# Mutations in a minibinder against a jacalin-type lectin domain

The target was a jacalin-type lectin domain-containing protein from the Bacillus cereus group.

Target sequence: MLNNEVYLRAVDISGEYTGWIQIDGFQSDTLYLTIQSNGVVTGTIYDGSKPGQFIKLAILTGTYDMNTGMIVLNQVVSGTESPFIFNGIISSPINPHGVNRFLGTVFHDFSVWGWVAVIQPLPKLPSLKY

Starting binder sequence: MTREEELERVKGELDRLFDQAAEALERGAPKEEFRDVPRQLGRLARGDPGIFIEAAAEVAREQR

Co-folded model of the target and the binder:
Amino acid sequence: MLNNEVYLRAVDISGEYTGWIQIDGFQSDTLYLTIQSNGVVTGTIYDGSKPGQFIKLAILTGTYDMNTGMIVLNQVVSGTESPFIFNGIISSPINPHGVNRFLGTVFHDFSVWGWVAVIQPLPKLPSLKY
Amino acid sequence: MTREEELERVKGELDRLFDQAAEALERGAPKEEFRDVPRQLGRLARGDPGIFIEAAAEVAREQR
């Protein structure tokens, strides 16, 4: 009984994540995250709107806190630039249909947008061929 | 609406968005359909960012 609590806790969420940011009027800010098992997070925002071209727009650094299930990322900026600041929460893969994913917001100046990211590679699911 | 009632409403919306994202992923939905989730997240947060952050923290804690 007590040993079963280990697998009911937070699962290992380390890995590579791909996602996107939905900014009004933009289609293509692609988010790429690497989450280490120690909670260190690095990321990159790309402009992926043109096939075969991935222009790096931003570098992100931050942490995932396995005690709270929250992730925080800050854009690395220079000088007086206002950074993009990401906050998010993870969906636990405890349920049998779960895939590690983050939902959250990104703040820049006085604007806020949403973002999502999913672990890669995706598990083989019956519906993934669509 | 009290702050506590609004907090519970936003937590419910976050749970629904997790479900929506999971269903879209399981179907292999195209990126354009899947975008509805981050769009709704942005609108929810713009309503009351303080409540949104608090609700997100509570949902994350409850997922543990």

Every statement about binding comes from a prediction of the interface, so structures and outcomes alike were computed rather than measured.

## Phenylalanine 18 to alanine

In the binder's first helix, Phe18 lay against target residues Ile89, Ile90, Ser91 and Leu103. Replacing it with alanine was predicted to strengthen binding, and this variant became the parent, the design on which further mutations were made.

Ala18 still touched Leu103 and now met the target's Arg101, forming a backbone hydrogen bond to it. Elsewhere, binder Ala57 lost contact with target Met70, and binder Arg64 with target Tyr64 and Met66. Removing the ring probably let this part of the helix settle closer to Arg101.

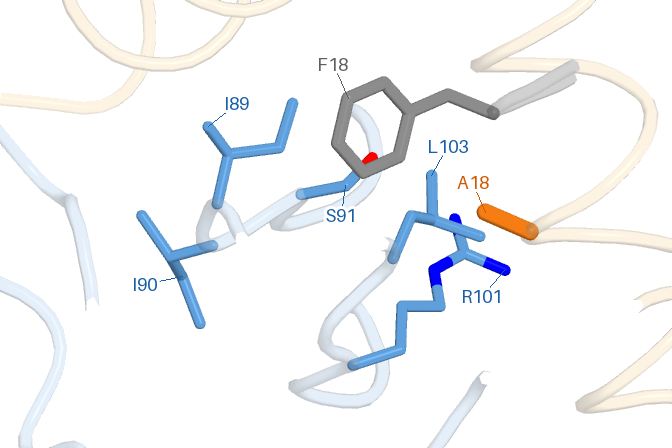
Phenylalanine 18 (gray) to alanine (orange), with target residues Ile89, Ile90, Ser91, Arg101 and Leu103 in blue. These views use one predicted model apiece and draw its polar contacts as dashes; the text goes by what most predictions agree on, which may be fewer bonds.

## Proline 38 to alanine

Pro38, in the binder's second helix, contacted the target's Trp20, Ile21, Gln22, Gly114 and Trp115. The alanine variant was predicted to bind much more tightly and became the new parent.

Ala38 retained only the Trp115 contact, while binder Arg35 gained one with target Trp20. Proline lacks the amide hydrogen needed for helical hydrogen bonding, so alanine may have allowed a more regular helix while remaining small enough to fit against the target's strands.

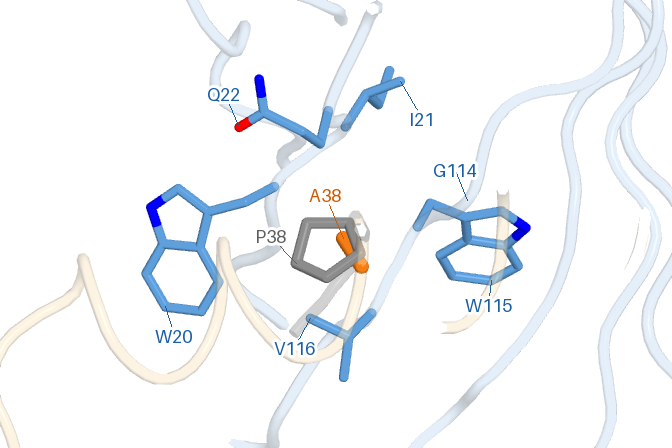
Proline 38 to alanine, beside target Trp20, Ile21, Gln22, Gly114 and Trp115.

## Leucine 41 to asparagine

Leu41 of the binder's second helix made a hydrophobic contact with target Leu103. Mutation to asparagine was predicted to impair binding, and the parent was retained.

Asn41 formed a hydrogen bond to the backbone of target Gly104 but gave up Leu103, and binder Arg35 no longer rested against target Ser28. The new bond probably did not repay the loss of nonpolar packing and the cost of removing water from an amide.

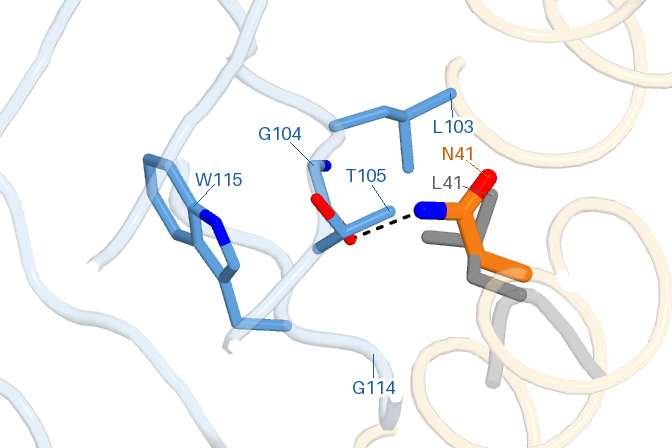
Leucine 41 to asparagine, with target Leu103, Gly104 and Thr105.

## Lysine 31 to phenylalanine

Early in the second helix, binder Lys31 rested on target Trp20. With phenylalanine in its place, the design was predicted to bind far more weakly, so lysine stayed.

Phe31 also touched Trp20, but the binder's first helix lost the contacts of Ala22 with target Arg101 and of Leu25 with target Val99. A rigid ring may have fitted against the tryptophan less easily than a flexible lysine, disturbing the seating of the neighboring helix.

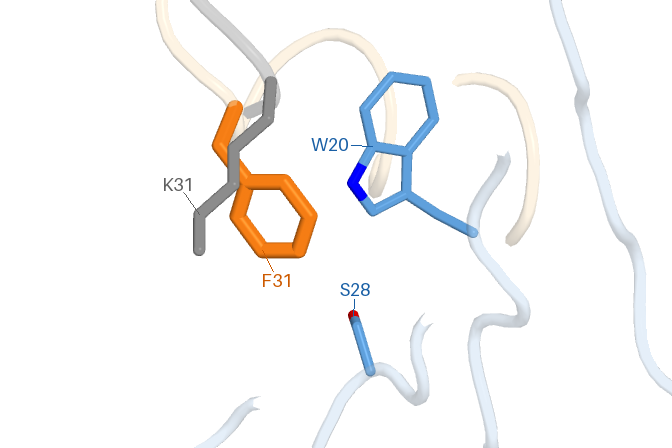
Lysine 31 to phenylalanine, near target Trp20 and Ser28.

## Alanine 57 to glutamate

Ala57, in the binder's third helix, touched target Met70 in the parent. Glutamate was predicted to be tolerated, with binding about unchanged, and was not carried forward.

Glu57 kept the Met70 contact. Its methylene groups could plausibly lie against the methionine while its charge remained in water.

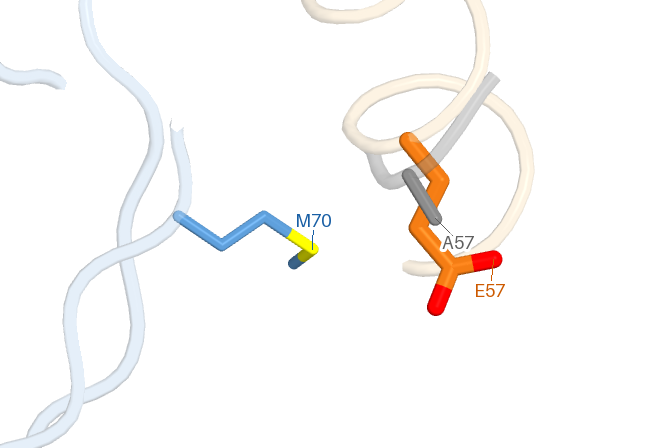
Alanine 57 to glutamate, next to target Met70.

## Alanine 18 to tryptophan

The parent's Ala18 touched target Leu103 and made a backbone hydrogen bond to target Arg101. Introducing tryptophan was predicted to be severely damaging, and alanine was kept.

Trp18 contacted target Ile89, Ile90, Ser91 and Leu103, as phenylalanine had, and added a hydrogen bond to Ser91. However, both it and binder Ala22 parted from Arg101. In the second helix, Arg35 traded packing against target Trp20 and Ser28 for Gln22, and Ala38 reached target Asp24. Both aromatic residues thus fared worse than alanine despite touching more of the target, suggesting that bulk here held the first helix away from Arg101.

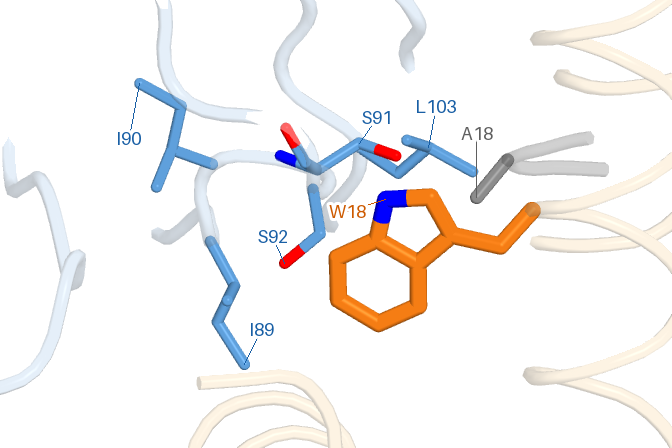
Alanine 18 to tryptophan, with target Ile89, Ile90, Ser91 and Leu103.

## Alanine 45 to threonine

In the binder's second helix, Ala45 only grazed target Thr105 and Val112. The mutation to threonine was predicted to weaken binding and was set aside.

Thr45 brushed Val112, and the binder shifted on the target. Binder Leu14 gained contact with target Ile89, and binder Phe52 with target Asn87 and Gly104. In exchange, binder Ala18 and Ala22 lost their links to target Arg101, and binder Arg46 lost its hydrogen bond to the Val112 backbone. The branched threonine, bulkier and less suited to a helix than alanine, may have been hard to accommodate in the original orientation.

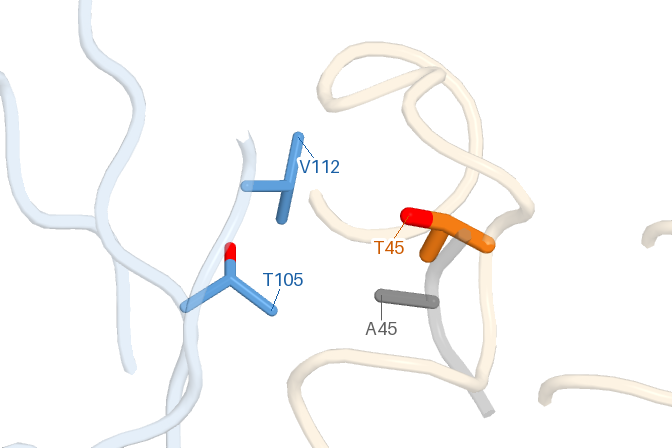
Alanine 45 to threonine, beside target Thr105 and Val112.

## Phenylalanine 34 to leucine

Phe34, also in the binder's second helix, sat against target Trp20 and Val118. The leucine variant was predicted to bind about as tightly as the parent, which remained in place.

Leu34 held on to Trp20 but not Val118. Binder Ile53 gained contact with target Phe107, whereas binder Ala18 lost target Arg101 and Leu103, and binder Ala22 also lost Arg101. A smaller hydrophobic residue apparently sufficed beside Trp20, although the contacts did not explain why these losses cost so little.

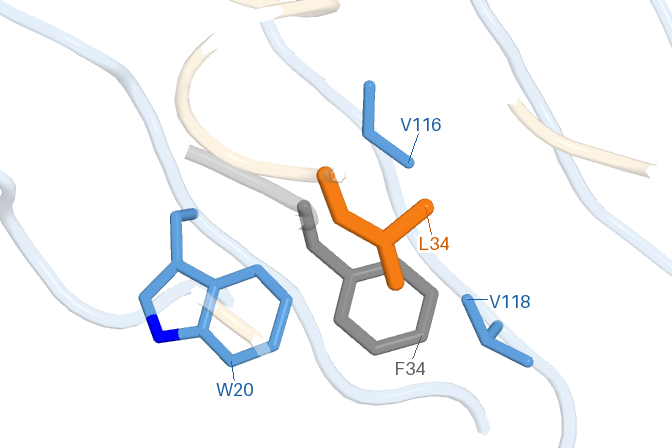
Phenylalanine 34 to leucine, with target Trp20, Val116 and Val118.

## Valine 59 to alanine

Val59 of the binder's third helix leaned on target Ile89. Shortening it to alanine was predicted to make little difference to binding, and the parent kept valine.

Ala59 scarcely reached Ile89, while binder Leu25 picked up a contact with target Leu122. The valine was probably a minor contributor, perhaps because other third-helix residues also covered Ile89.

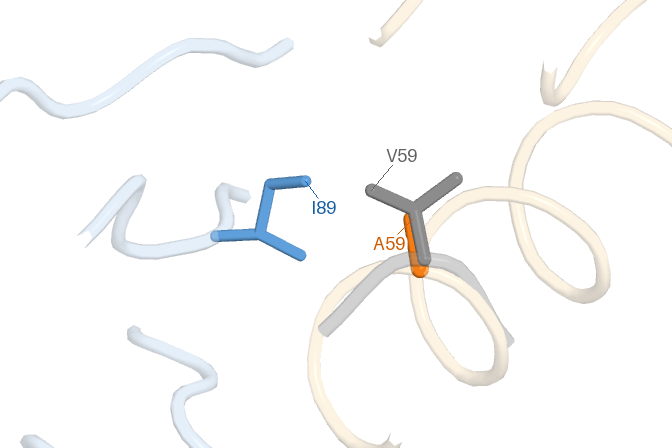
Valine 59 to alanine, next to target Ile89.

## Arginine 64 to asparagine

Arg64, the binder's last residue, lay beyond the third helix and touched target Thr68. Asparagine was predicted to be neutral for binding and was not adopted.

Asn64 made only glancing contact with target Thr68, Gly69 and Ile90. This was consistent with a mobile chain end that contributed little to the interface.

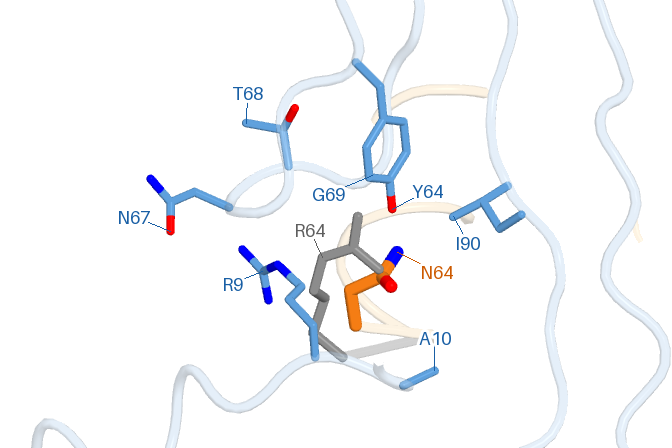
Arginine 64 to asparagine, near target Thr68, Gly69 and Ile90.

## Alanine 60 to arginine

In the third helix, binder Ala60 was in contact with target Ile89. The arginine variant was predicted to bind more weakly, leaving the parent unchanged.

Arg60 spread across target Thr68, Gly69, Ile89 and Ile90, but binder Val59 lost its hold on Ile89. The long, charged side chain probably crowded a largely nonpolar patch, where it found no salt bridge partner.

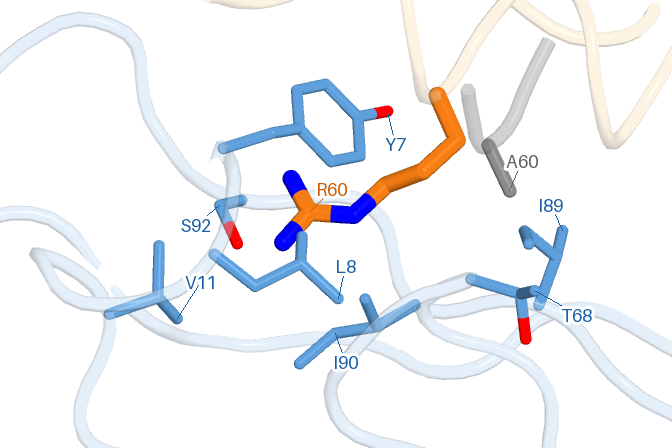
Alanine 60 to arginine, with target Thr68, Ile89 and Ile90.

## Glutamate 33 to aspartate

Glu33, in the binder's second helix, had no consistent contact with the target. Aspartate was predicted to leave binding essentially as it was, and glutamate was retained.

Asp33 likewise found no lasting partner. The mutation preserved the charge at a position outside the interface, which probably explained its lack of effect.

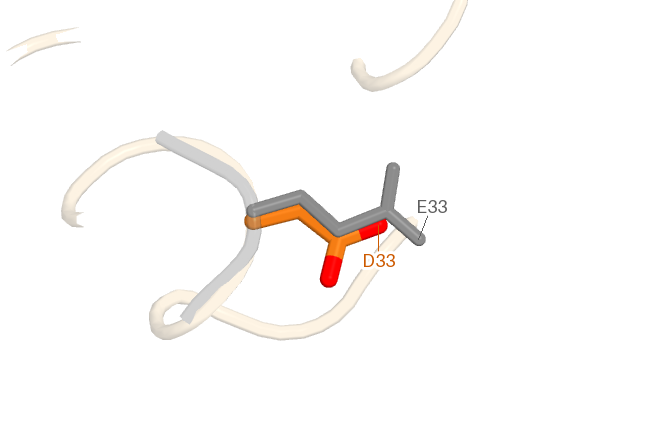
Glutamate 33 to aspartate, with no target residue near enough to be shown.

## Leucine 41 to arginine

Binder Leu41, which lay against target Leu103, was next changed to arginine. This mutation was predicted to impair binding greatly and was discarded.

The variant could not be placed reliably on the target, so no new contacts could be assigned. Together with the asparagine result, this suggested that the site needed a nonpolar side chain and was especially unsuited to a long, charged one.

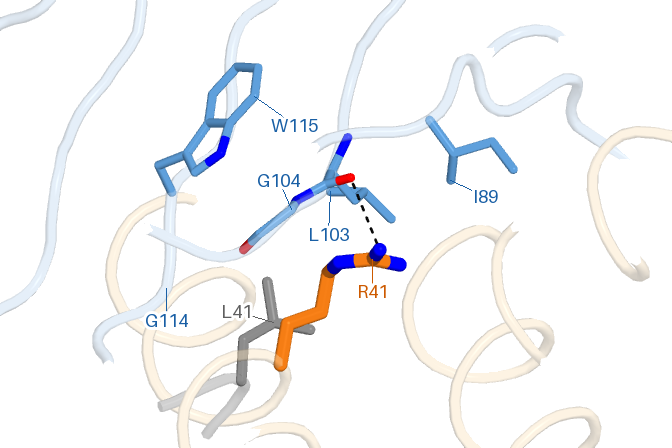
Leucine 41 to arginine, with target Ile89, Leu103, Gly104 and Trp115.

## Alanine 38 to glycine

The parent's Ala38 sat against target Trp115. Removing its methyl group to give glycine was predicted to weaken binding sharply, so alanine remained.

No dependable arrangement of the complex emerged. Glycine offers no side chain for packing and makes a helix more flexible. The advantage of alanine over both glycine and proline pointed to a need for a small residue that supports the helix.

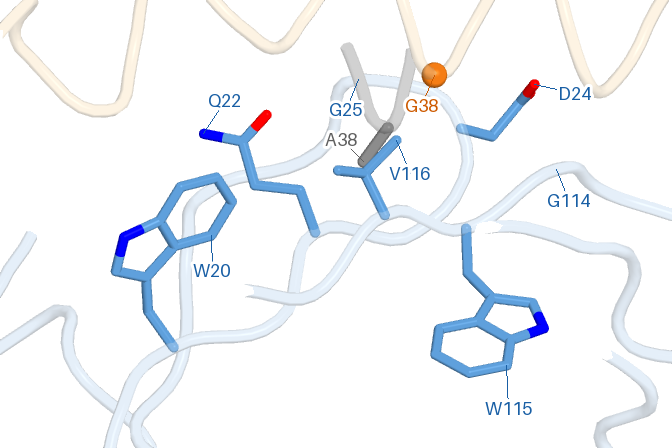
Alanine 38 to glycine, near target Trp20, Gln22, Gly114 and Trp115.

## Phenylalanine 52 to lysine

Phe52, in the binder's third helix, covered target Thr105. Lysine at this position was predicted to be highly damaging to binding, and the parent was kept.

The binder's position became too uncertain for its contacts to be interpreted. The ring may have supplied a broad nonpolar surface against the target's strand, or supported the binder's own fold, in a way that a flexible, charged chain could not.

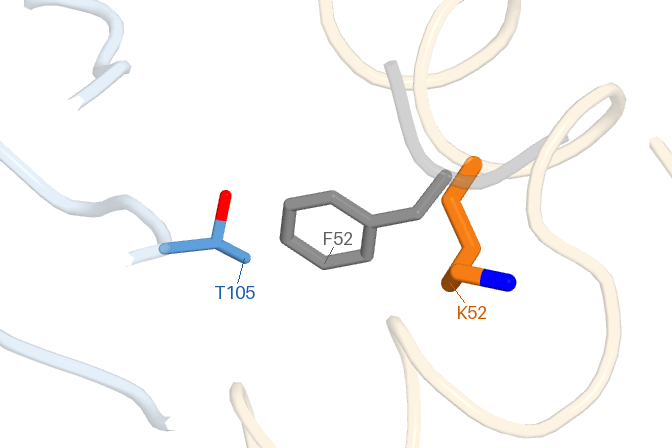
Phenylalanine 52 to lysine, beside target Thr105.

## Arginine 35 to lysine

Arg35 of the binder's second helix lay against target Trp20 and Ser28 and formed hydrogen bonds to Gln22 and Ser28. Exchanging it for lysine was predicted to improve binding, and the variant replaced the parent.

Lys35 stayed on Trp20 and formed a salt bridge with target Asp29. Salt bridges also appeared between binder Lys31 and the same aspartate, and between binder Asp19 and target Arg101, while binder Leu25 lost contact with target Val99. The shorter side chain probably placed its positive charge better for Asp29, with the new ion pairs outweighing the lost hydrogen bonds.

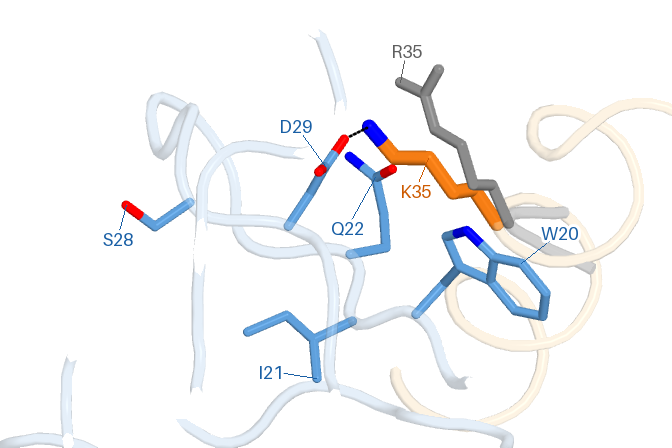
Arginine 35 to lysine, with target Trp20, Gln22, Ser28 and Asp29.

## The resulting design

The best design combined phenylalanine 18 to alanine, proline 38 to alanine and arginine 35 to lysine. It was predicted to bind much more tightly than the starting design, and its interface was modelled with confidence.

Final binder sequence: MTREEELERVKGELDRLADQAAEALERGAPKEEFKDVARQLGRLARGDPGIFIEAAAEVAREQR

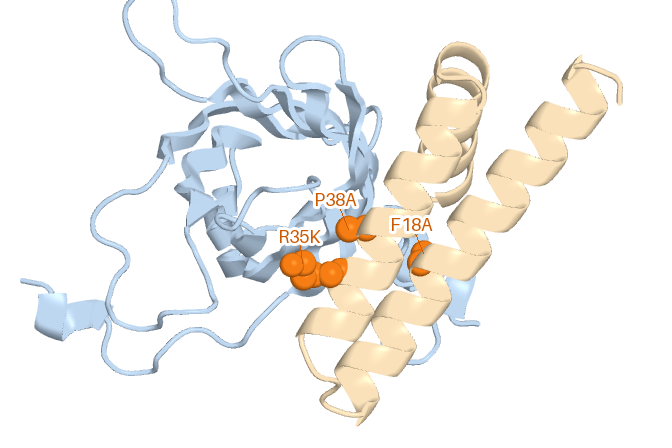
The whole final complex, with the target in pale blue, the binder in pale orange and the side chains that differ from the start as orange spheres.

## What the target wants from a binder

The predictions favored alanine where the binder's helices approached the target closely: position 18 by target Arg101 and Leu103, 38 by Trp115, 45 by Val112 and 60 by Ile89. They favored larger hydrophobic side chains at binder Leu41, against target Leu103, and binder Phe52, against target Thr105. At position 34, either phenylalanine or leucine served beside target Trp20.

Around this packing, the predictions favored complementary charges. Binder Lys31 and Lys35 lay on target Trp20 and paired with Asp29, and binder Asp19 paired with target Arg101. Binder Arg46 and Gln63 formed hydrogen bonds to the target backbone at Val112 and Ser92, respectively, although, like Asp19, they were never mutated. The mutations tried at binder positions 33, 57, 59 and 64 mattered little.

The predictions argued against added bulk at binder positions 18, 45 and 60, phenylalanine at 31, proline or glycine at 38, polar or charged residues at 41, and lysine at 52. A side chain that touched more of the target was often no advantage, probably because the seating of the helices as a whole mattered more.